Student: How does a binder grip a surface where greasy side chains lie among polar and charged ones? That is the problem at this site on a DinB-like domain-containing protein from Bacteroidota.

The target sequence: MEKTDSLFISITDRSKVFNLLLKLSPDATPVFGSMTPQHMIEHLIQTIRYSNGTDTISLLYESTKAGQIKTGVIYTDNELPKGFKSPLLPKDGLATLQYVDLQTAINQLRIELEQFDQYFKDNPDAKPVNPLTGELAFEEWLVFHGKHFTHHFKQFGLL

The starting nanobody: QVQLQESGGGLVQPGGSLRLSCAASGLTFSSTNMGWFRQAPGKEREFVAMISGRRGLADYADSVKGRFTISRDNGKNTVYLQMDSLKPEDTAVYYCAALKIKFDNLVATITATSWGQGTQVTVSS

This is the structural model for those sequences.
Amino acid sequence: MEKTDSLFISITDRSKVFNLLLKLSPDATPVFGSMTPQHMIEHLIQTIRYSNGTDTISLLYESTKAGQIKTGVIYTDNELPKGFKSPLLPKDGLATLQYVDLQTAINQLRIELEQFDQYFKDNPDAKPVNPLTGELAFEEWLVFHGKHFTHHFKQFGLL
Amino acid sequence: QVQLQESGGGLVQPGGSLRLSCAASGLTFSSTNMGWFRQAPGKEREFVAMISGRRGLADYADSVKGRFTISRDNGKNTVYLQMDSLKPEDTAVYYCAALKIKFDNLVATITATSWGQGTQVTVSS
Repeated sequence: MEKTDSLFISITDRSKVFNLLLKLSPDATPVFGSMTPQHMIEHLIQTIRYSNGTDTISLLYESTKAGQIKTGVIYTDNELPKGFKSPLLPKDGLATLQYVDLQTAINQLRIELEQFDQYFKDNPDAKPVNPLTGELAFEEWLVFHGKHFTHHFKQFGLL
Repeated sequence: QVQLQESGGGLVQPGGSLRLSCAASGLTFSSTNMGWFRQAPGKEREFVAMISGRRGLADYADSVKGRFTISRDNGKNTVYLQMDSLKPEDTAVYYCAALKIKFDNLVATITATSWGQGTQVTVSS
């Protein structure tokens, strides 16, 4: 019941995430930005990897700015802005793809989400660093990923 | 016209508990971010806690984390502050506020747009 009132999808609703991704064509055109579907999925993979014990990254901003971003992203109901471009993405062009096709990338996203679940099961007090906000606890990562997935799913008309 | 009315303040011994309430009217409560601030004698008003409108997400000043809990009841247009493990340094007038959050490329700036009259909390042996 509470999930049907949410402004954002939840990555804990794994079946909804992947059922929506069934609608994603490899040649779909984004409604904003310049990513292909596979670039978008691989971007989500990398962000999950910062939160699942696989990859580490340092904070990009000084602590005051990171705190204001944390408040805006985690502690408000605001969507991520459509014009926001992660400073980790290339300024020109698109990142180099790591997987042979979209379905392979989607399969890898499932693996990374399963690792996210296992990581926090094994490390319930972990606070992996998000490069924009600083350390996030499990529930804060759920909020971040919910907003991030919603943003990119809207980018391709899946929501 | 927005009106915010606090209640529940009082005198309490160190280690004690109080629950503040703030009844709101004249605003769309379920979508309005709400907060608590406090002002000790001779000091500037400082942030204590906030709770987002629809999702009910809470944030706290470091000095009160683990001791204070903000909550809201959208059916009663009321925001609460449960204060546990009170210390003498928590002595202040506590104000309820309606908050506007200016959001610019992920960065949030929080501004109170309306204030209540305040309720005195005194922690003394």

Tutor: It has to cover nonpolar surface without depriving polar groups of partners. At the start, its CDR2 loop meets the target around Tyr75 and Asp77, while CDR3 lies along the helix bearing Gln68 and Ile69 and reaches Pro81 and Phe84. Numbering is sequential along each chain, not by an antibody scheme. However plausible, the structures and binding effects here are computed, not measured.

Student: What does the first trial, Asn33Leu + Ile101Pro, do?

Tutor: Predicted affinity is far higher, and this becomes the running best. In CDR1, Asn33 has no steady contact, whereas Leu33 grazes target Tyr75. In CDR3, Pro101 rests against target Thr76, as isoleucine does. Proline may stiffen the loop and leucine may add nonpolar cover, but their contributions can't be separated.

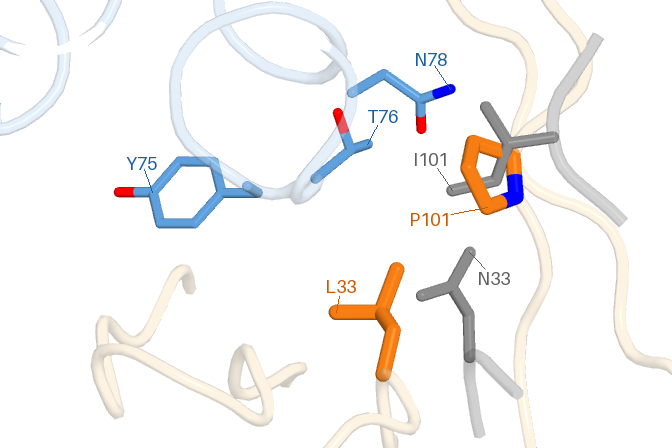
Ile101Pro + Asn33Leu near target Tyr75, Thr76 and Asn78, with old side chains gray, new ones orange and target residues blue. Only one of the repeated predictions is pictured each time, with dashes for its possible hydrogen bonds; the description keeps to bonds found in a majority of the models.

Student: And Ser30Gly + Leu57Gln?

Tutor: That gives far lower predicted affinity. Binder position 30 has no steady contact either way. Gln57 keeps leucine's contact with target Tyr75 and adds Val143, so the cost may lie in putting a polar amide against largely nonpolar surface.

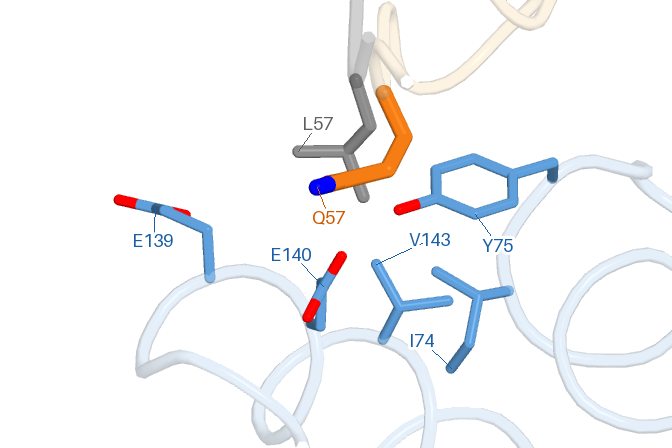
Leu57Gln beside target Ile74, Tyr75 and Val143.

Student: What about Phe103Trp + Asn105Asp in CDR3?

Tutor: Predicted affinity is lower. Either ring lies against target Gly72, Thr76 and Asn78, and either residue at 105 only brushes target Pro81 and Phe84. The contacts don't explain the loss.

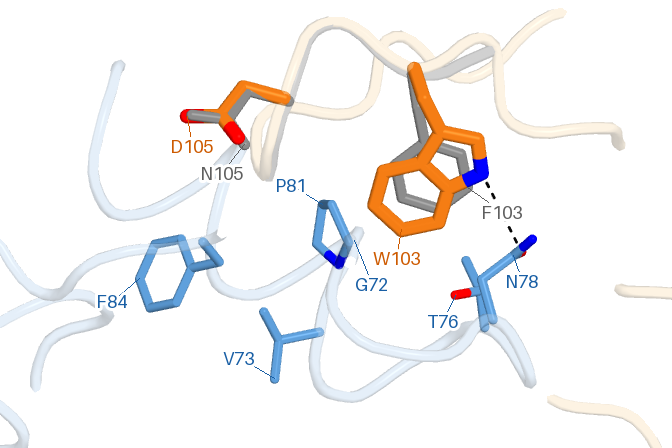
Phe103Trp + Asn105Asp with target Gly72, Thr76, Asn78, Pro81 and Phe84.

Student: How does Leu57Asn + Asn105Leu fare?

Tutor: It is far lower in predicted affinity, and the nanobody can't be placed reliably, so its new contacts are unknown. An amide again replaces the leucine against target Tyr75, which suggests that spot prefers hydrocarbon, though neither trial changes it alone.

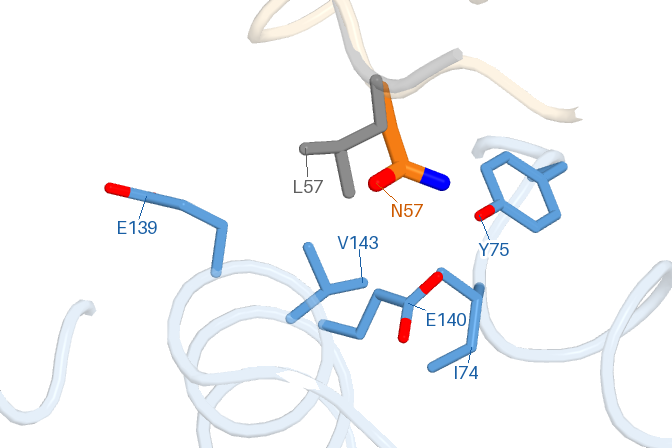
Leu57Asn, laid onto the earlier design's pose, near target Tyr75 and Val143.

Student: What happens with Phe103Gly + Val107Tyr?

Tutor: The pair lowers predicted affinity. Glycine gives up the ring's contacts with target Gly72, Thr76 and Asn78. Tyr107 keeps valine's contacts with target Lys65 and Ile69 but loses Gln68. Lost packing at either position could be responsible.

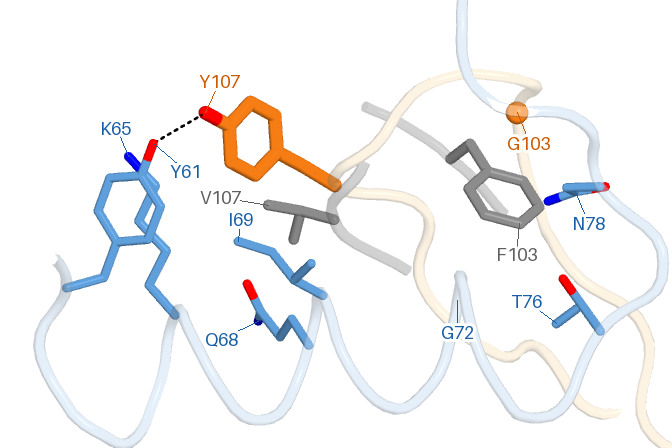
Val107Tyr + Phe103Gly with target Lys65, Gln68, Ile69, Gly72 and Asn78.

Student: And Phe103Gln + Leu106Phe?

Tutor: Predicted affinity comes out lower. Gln103 hydrogen-bonds to target Asn78 but no longer reaches Gly72 or Thr76. Phe106 meets the same target residues as leucine: Ile69, Pro81 and Phe84. Perhaps the hydrogen bond can't repay the loss of the ring's broad face, although contacts also shift elsewhere.

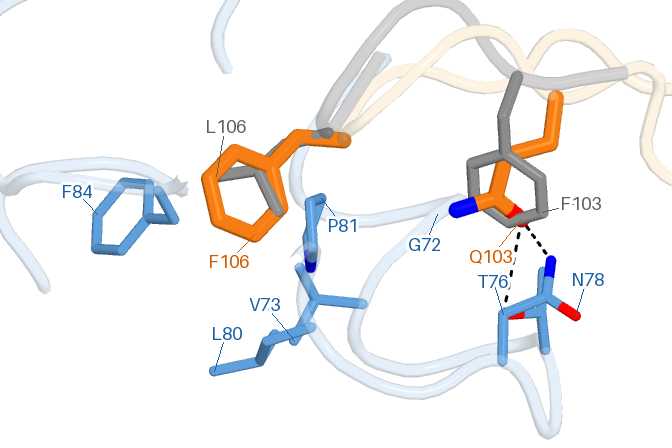
Leu106Phe + Phe103Gln among target Gly72, Thr76, Asn78, Pro81 and Phe84.

Student: What does Arg54Leu + Leu106Ile do?

Tutor: Predicted affinity is higher, and both changes carry forward. Arg54 hydrogen-bonds to target Thr4 and forms a salt bridge with Asp77. Leu54 instead nestles against target Leu7 and Asp77, with a backbone hydrogen bond to the latter. Ile106 retains target Ile69, Pro81 and Phe84. Salt bridges compete with water, so nonpolar packing may be the better bargain, though isoleucine's shape could also help.

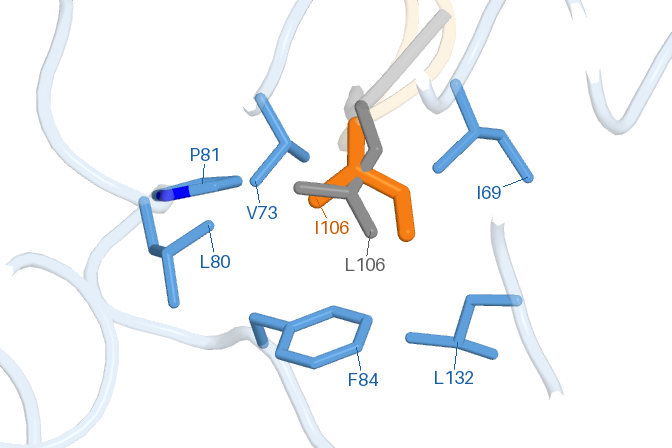
Leu106Ile among target Ile69, Val73, Pro81 and Phe84.

Student: How about Asp104Leu + Thr109Ile?

Tutor: Against the new running best, predicted affinity is lower. Before and after, binder position 104 has no steady contact and 109 only skims target Gln68. The added hydrocarbon finds nothing new to cover, but the contacts show no clear cause for the drop.

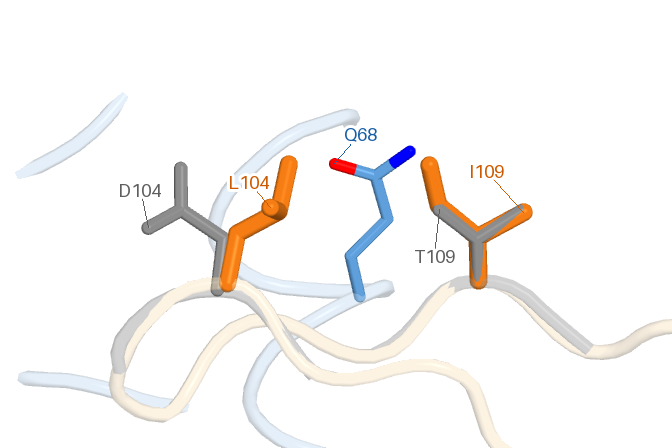
Thr109Ile + Asp104Leu with target Gln68.

Student: What comes of Ser52Val + Gly53Ala + Ala58Phe + Phe103Glu?

Tutor: Far lower predicted affinity, with no dependable bound structure. In the running best, Gly53 makes a backbone hydrogen bond to target Asp77, while Ser52 and Ala58 lightly touch target Tyr75. Enlarging them might crowd CDR2, and glutamate puts charge in place of the ring at 103. No single change can be blamed.

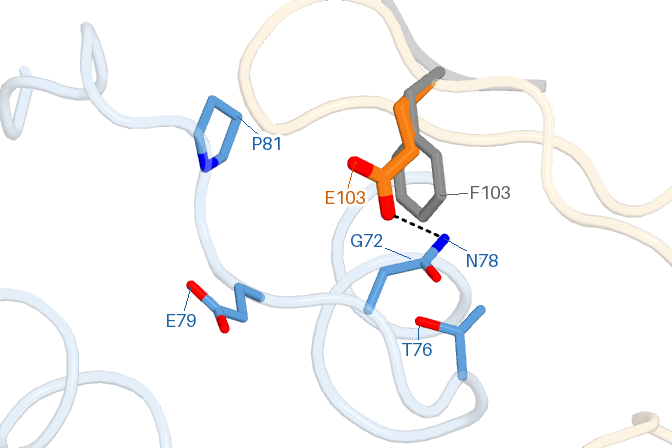
Phe103Glu near target Gly72, Thr76, Asn78 and Glu79.

Student: And Phe103Gly + Ile106Leu?

Tutor: Predicted affinity is much lower. Gly103 loses the ring's contacts, while Leu106 keeps isoleucine's partners. The nanobody shifts, and despite some new contacts, its Leu54 loses both packing and hydrogen bonding with target Asp77. The ring may help position the whole interface.

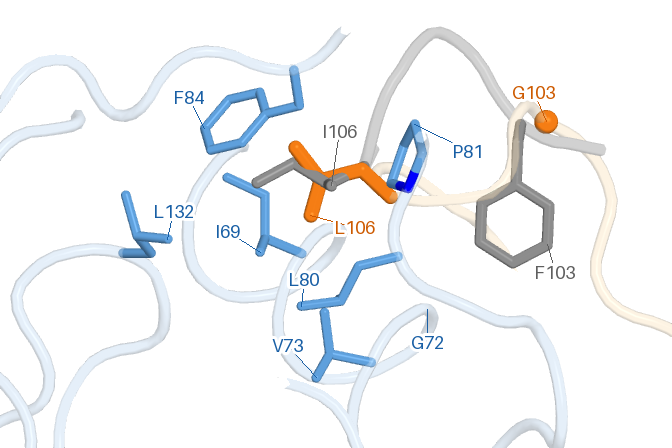
Ile106Leu + Phe103Gly with target Ile69, Gly72, Pro81 and Phe84.

Student: What about Arg55Leu + Leu57Ala + Pro101Asp + Val107Thr?

Tutor: This set has higher predicted affinity and becomes the running best. Arg55 has a salt bridge with target Glu2 and touches Thr4 and Val143; Leu55 exchanges these for target Phe8 and a backbone hydrogen bond to Asp77. Ala57, still nonpolar, keeps target Tyr75 but loses Val143. Asp101 stays against target Thr76 and adds a hydrogen bond to Asn78. Thr107, similar in shape to valine, keeps target Gln68 and Ile69 but loses Lys65. The new packing and hydrogen bonds plausibly help, but credit belongs to the set.

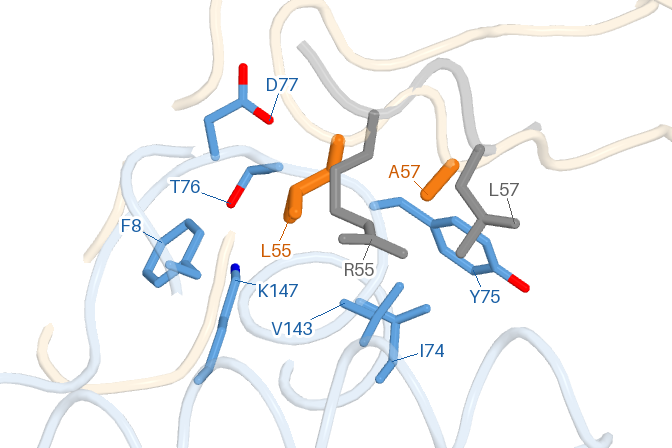
Arg55Leu + Leu57Ala beside target Phe8, Tyr75, Asp77 and Val143.

Student: How does Gly53Ser + Ala57Gly + Ala58Leu + Phe103Leu fare?

Tutor: Predicted affinity is far lower, and the binding arrangement is too uncertain to read. The changes remove the methyl against target Tyr75 and the ring against target Gly72 and Asn78. They also enlarge binder positions 53 and 58 again, so both lost packing and crowding are possible.

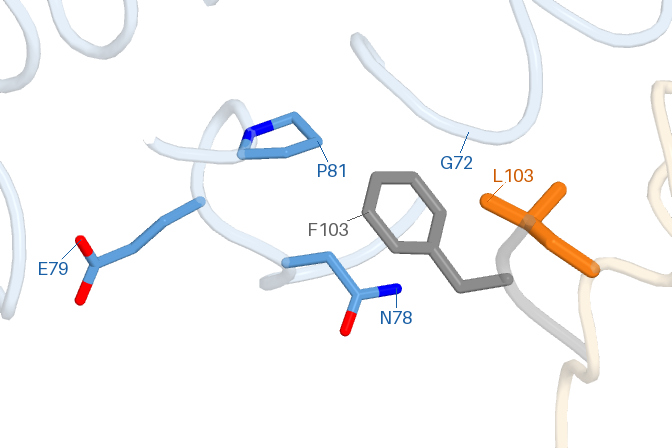
Phe103Leu, laid onto the earlier design's pose, near target Gly72, Asn78 and Pro81.

Student: And Leu55Arg + Thr107Asp?

Tutor: These leave predicted affinity far lower, with no trustworthy placement. Charges replace the leucine against target Phe8 and the threonine against target Gln68 and Ile69. Earlier designs accommodate Arg55, which casts suspicion on Asp107 without proving it responsible.

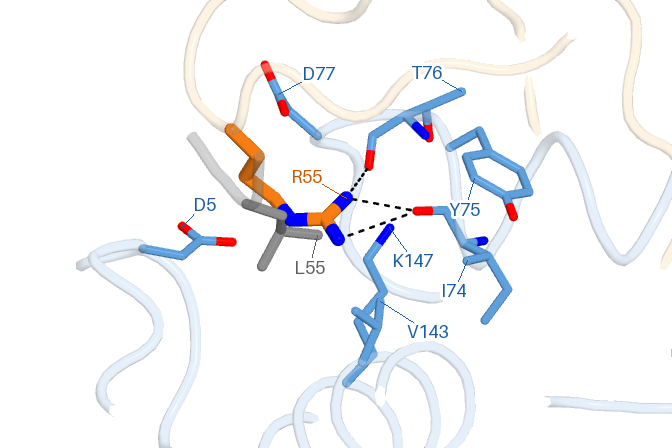
Leu55Arg near target Asp77, Val143 and Lys147.

Student: What does Ala58Met + Thr107Ile do?

Tutor: It too gives far lower predicted affinity. Met58, like alanine, only grazes target Tyr75. Ile107 keeps target Gln68 but trades Ile69 for Lys65, and binder Ser52 gains a hydrogen bond to target Asp77. Such modest differences don't account for so large a loss.

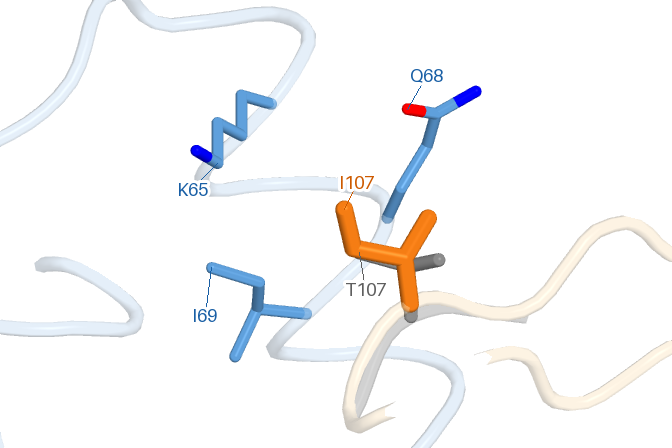
Thr107Ile beside target Lys65, Gln68 and Ile69.

Student: And Ser31Asn + Leu54Tyr?

Tutor: Predicted affinity is about unchanged, so the running best stays. Asn31 loses serine's faint contact with target Asp77. Tyr54 gives up target Leu7 and hydrogen-bonds to the backbone of Asp5, while keeping leucine's interactions with Asp77. The gains and losses may cancel.

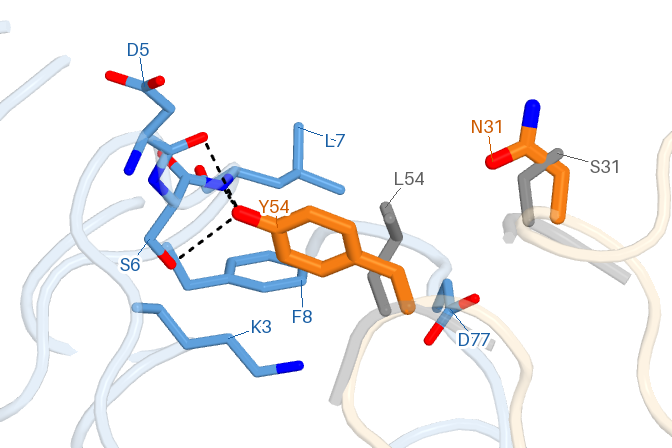
Leu54Tyr + Ser31Asn with target Asp5, Leu7 and Asp77.

Student: Which design is best overall?

Tutor: The one from the eleventh trial, with a confidently modelled interface and far higher predicted affinity than the start. Its net changes are Asn33Leu + Arg54Leu + Arg55Leu + Leu57Ala + Ile101Asp + Leu106Ile + Val107Thr.

Its sequence: QVQLQESGGGLVQPGGSLRLSCAASGLTFSSTLMGWFRQAPGKEREFVAMISGLLGAADYADSVKGRFTISRDNGKNTVYLQMDSLKPEDTAVYYCAALKDKFDNITATITATSWGQGTQVTVSS

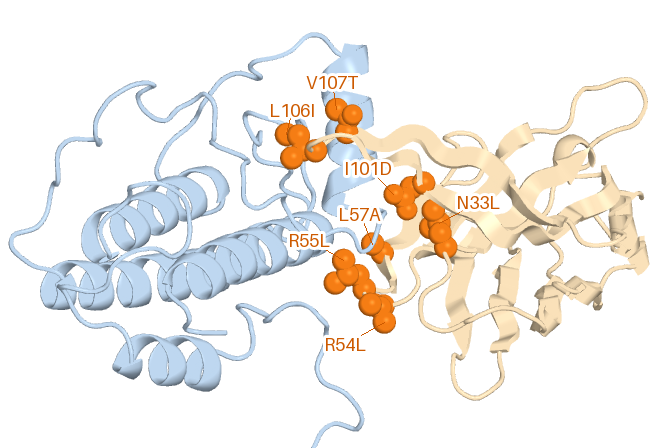
The whole final complex, with the target pale blue, the binder pale orange and side chains that differ from the start as orange spheres.

Student: So what does this target want from a binder?

Tutor: In CDR2, the predictions favor backbone hydrogen bonds from positions 53 to 55 to target Asp77, with leucines at 54 and 55 covering target Leu7 and Phe8. Tyrosine also seems tolerated at 54. Alanine or leucine at 57 suits target Tyr75, which binder Met50 and Asp59 also touch.

In CDR3, they favor Phe103 against target Gly72 and Asn78, Asp101 hydrogen-bonding to that same asparagine, and an aliphatic residue such as Ile106 against target Ile69, Pro81 and Phe84. A compact threonine or valine fits at 107, beside binder Ala108, whose backbone pairs with that of target Gln68.

They disfavor replacing Phe103, amides at 57, larger residues at 53 and 58, bulk or negative charge at 107, and added hydrocarbon with nothing to cover. Since every trial combines changes, each preference for a single position remains an inference.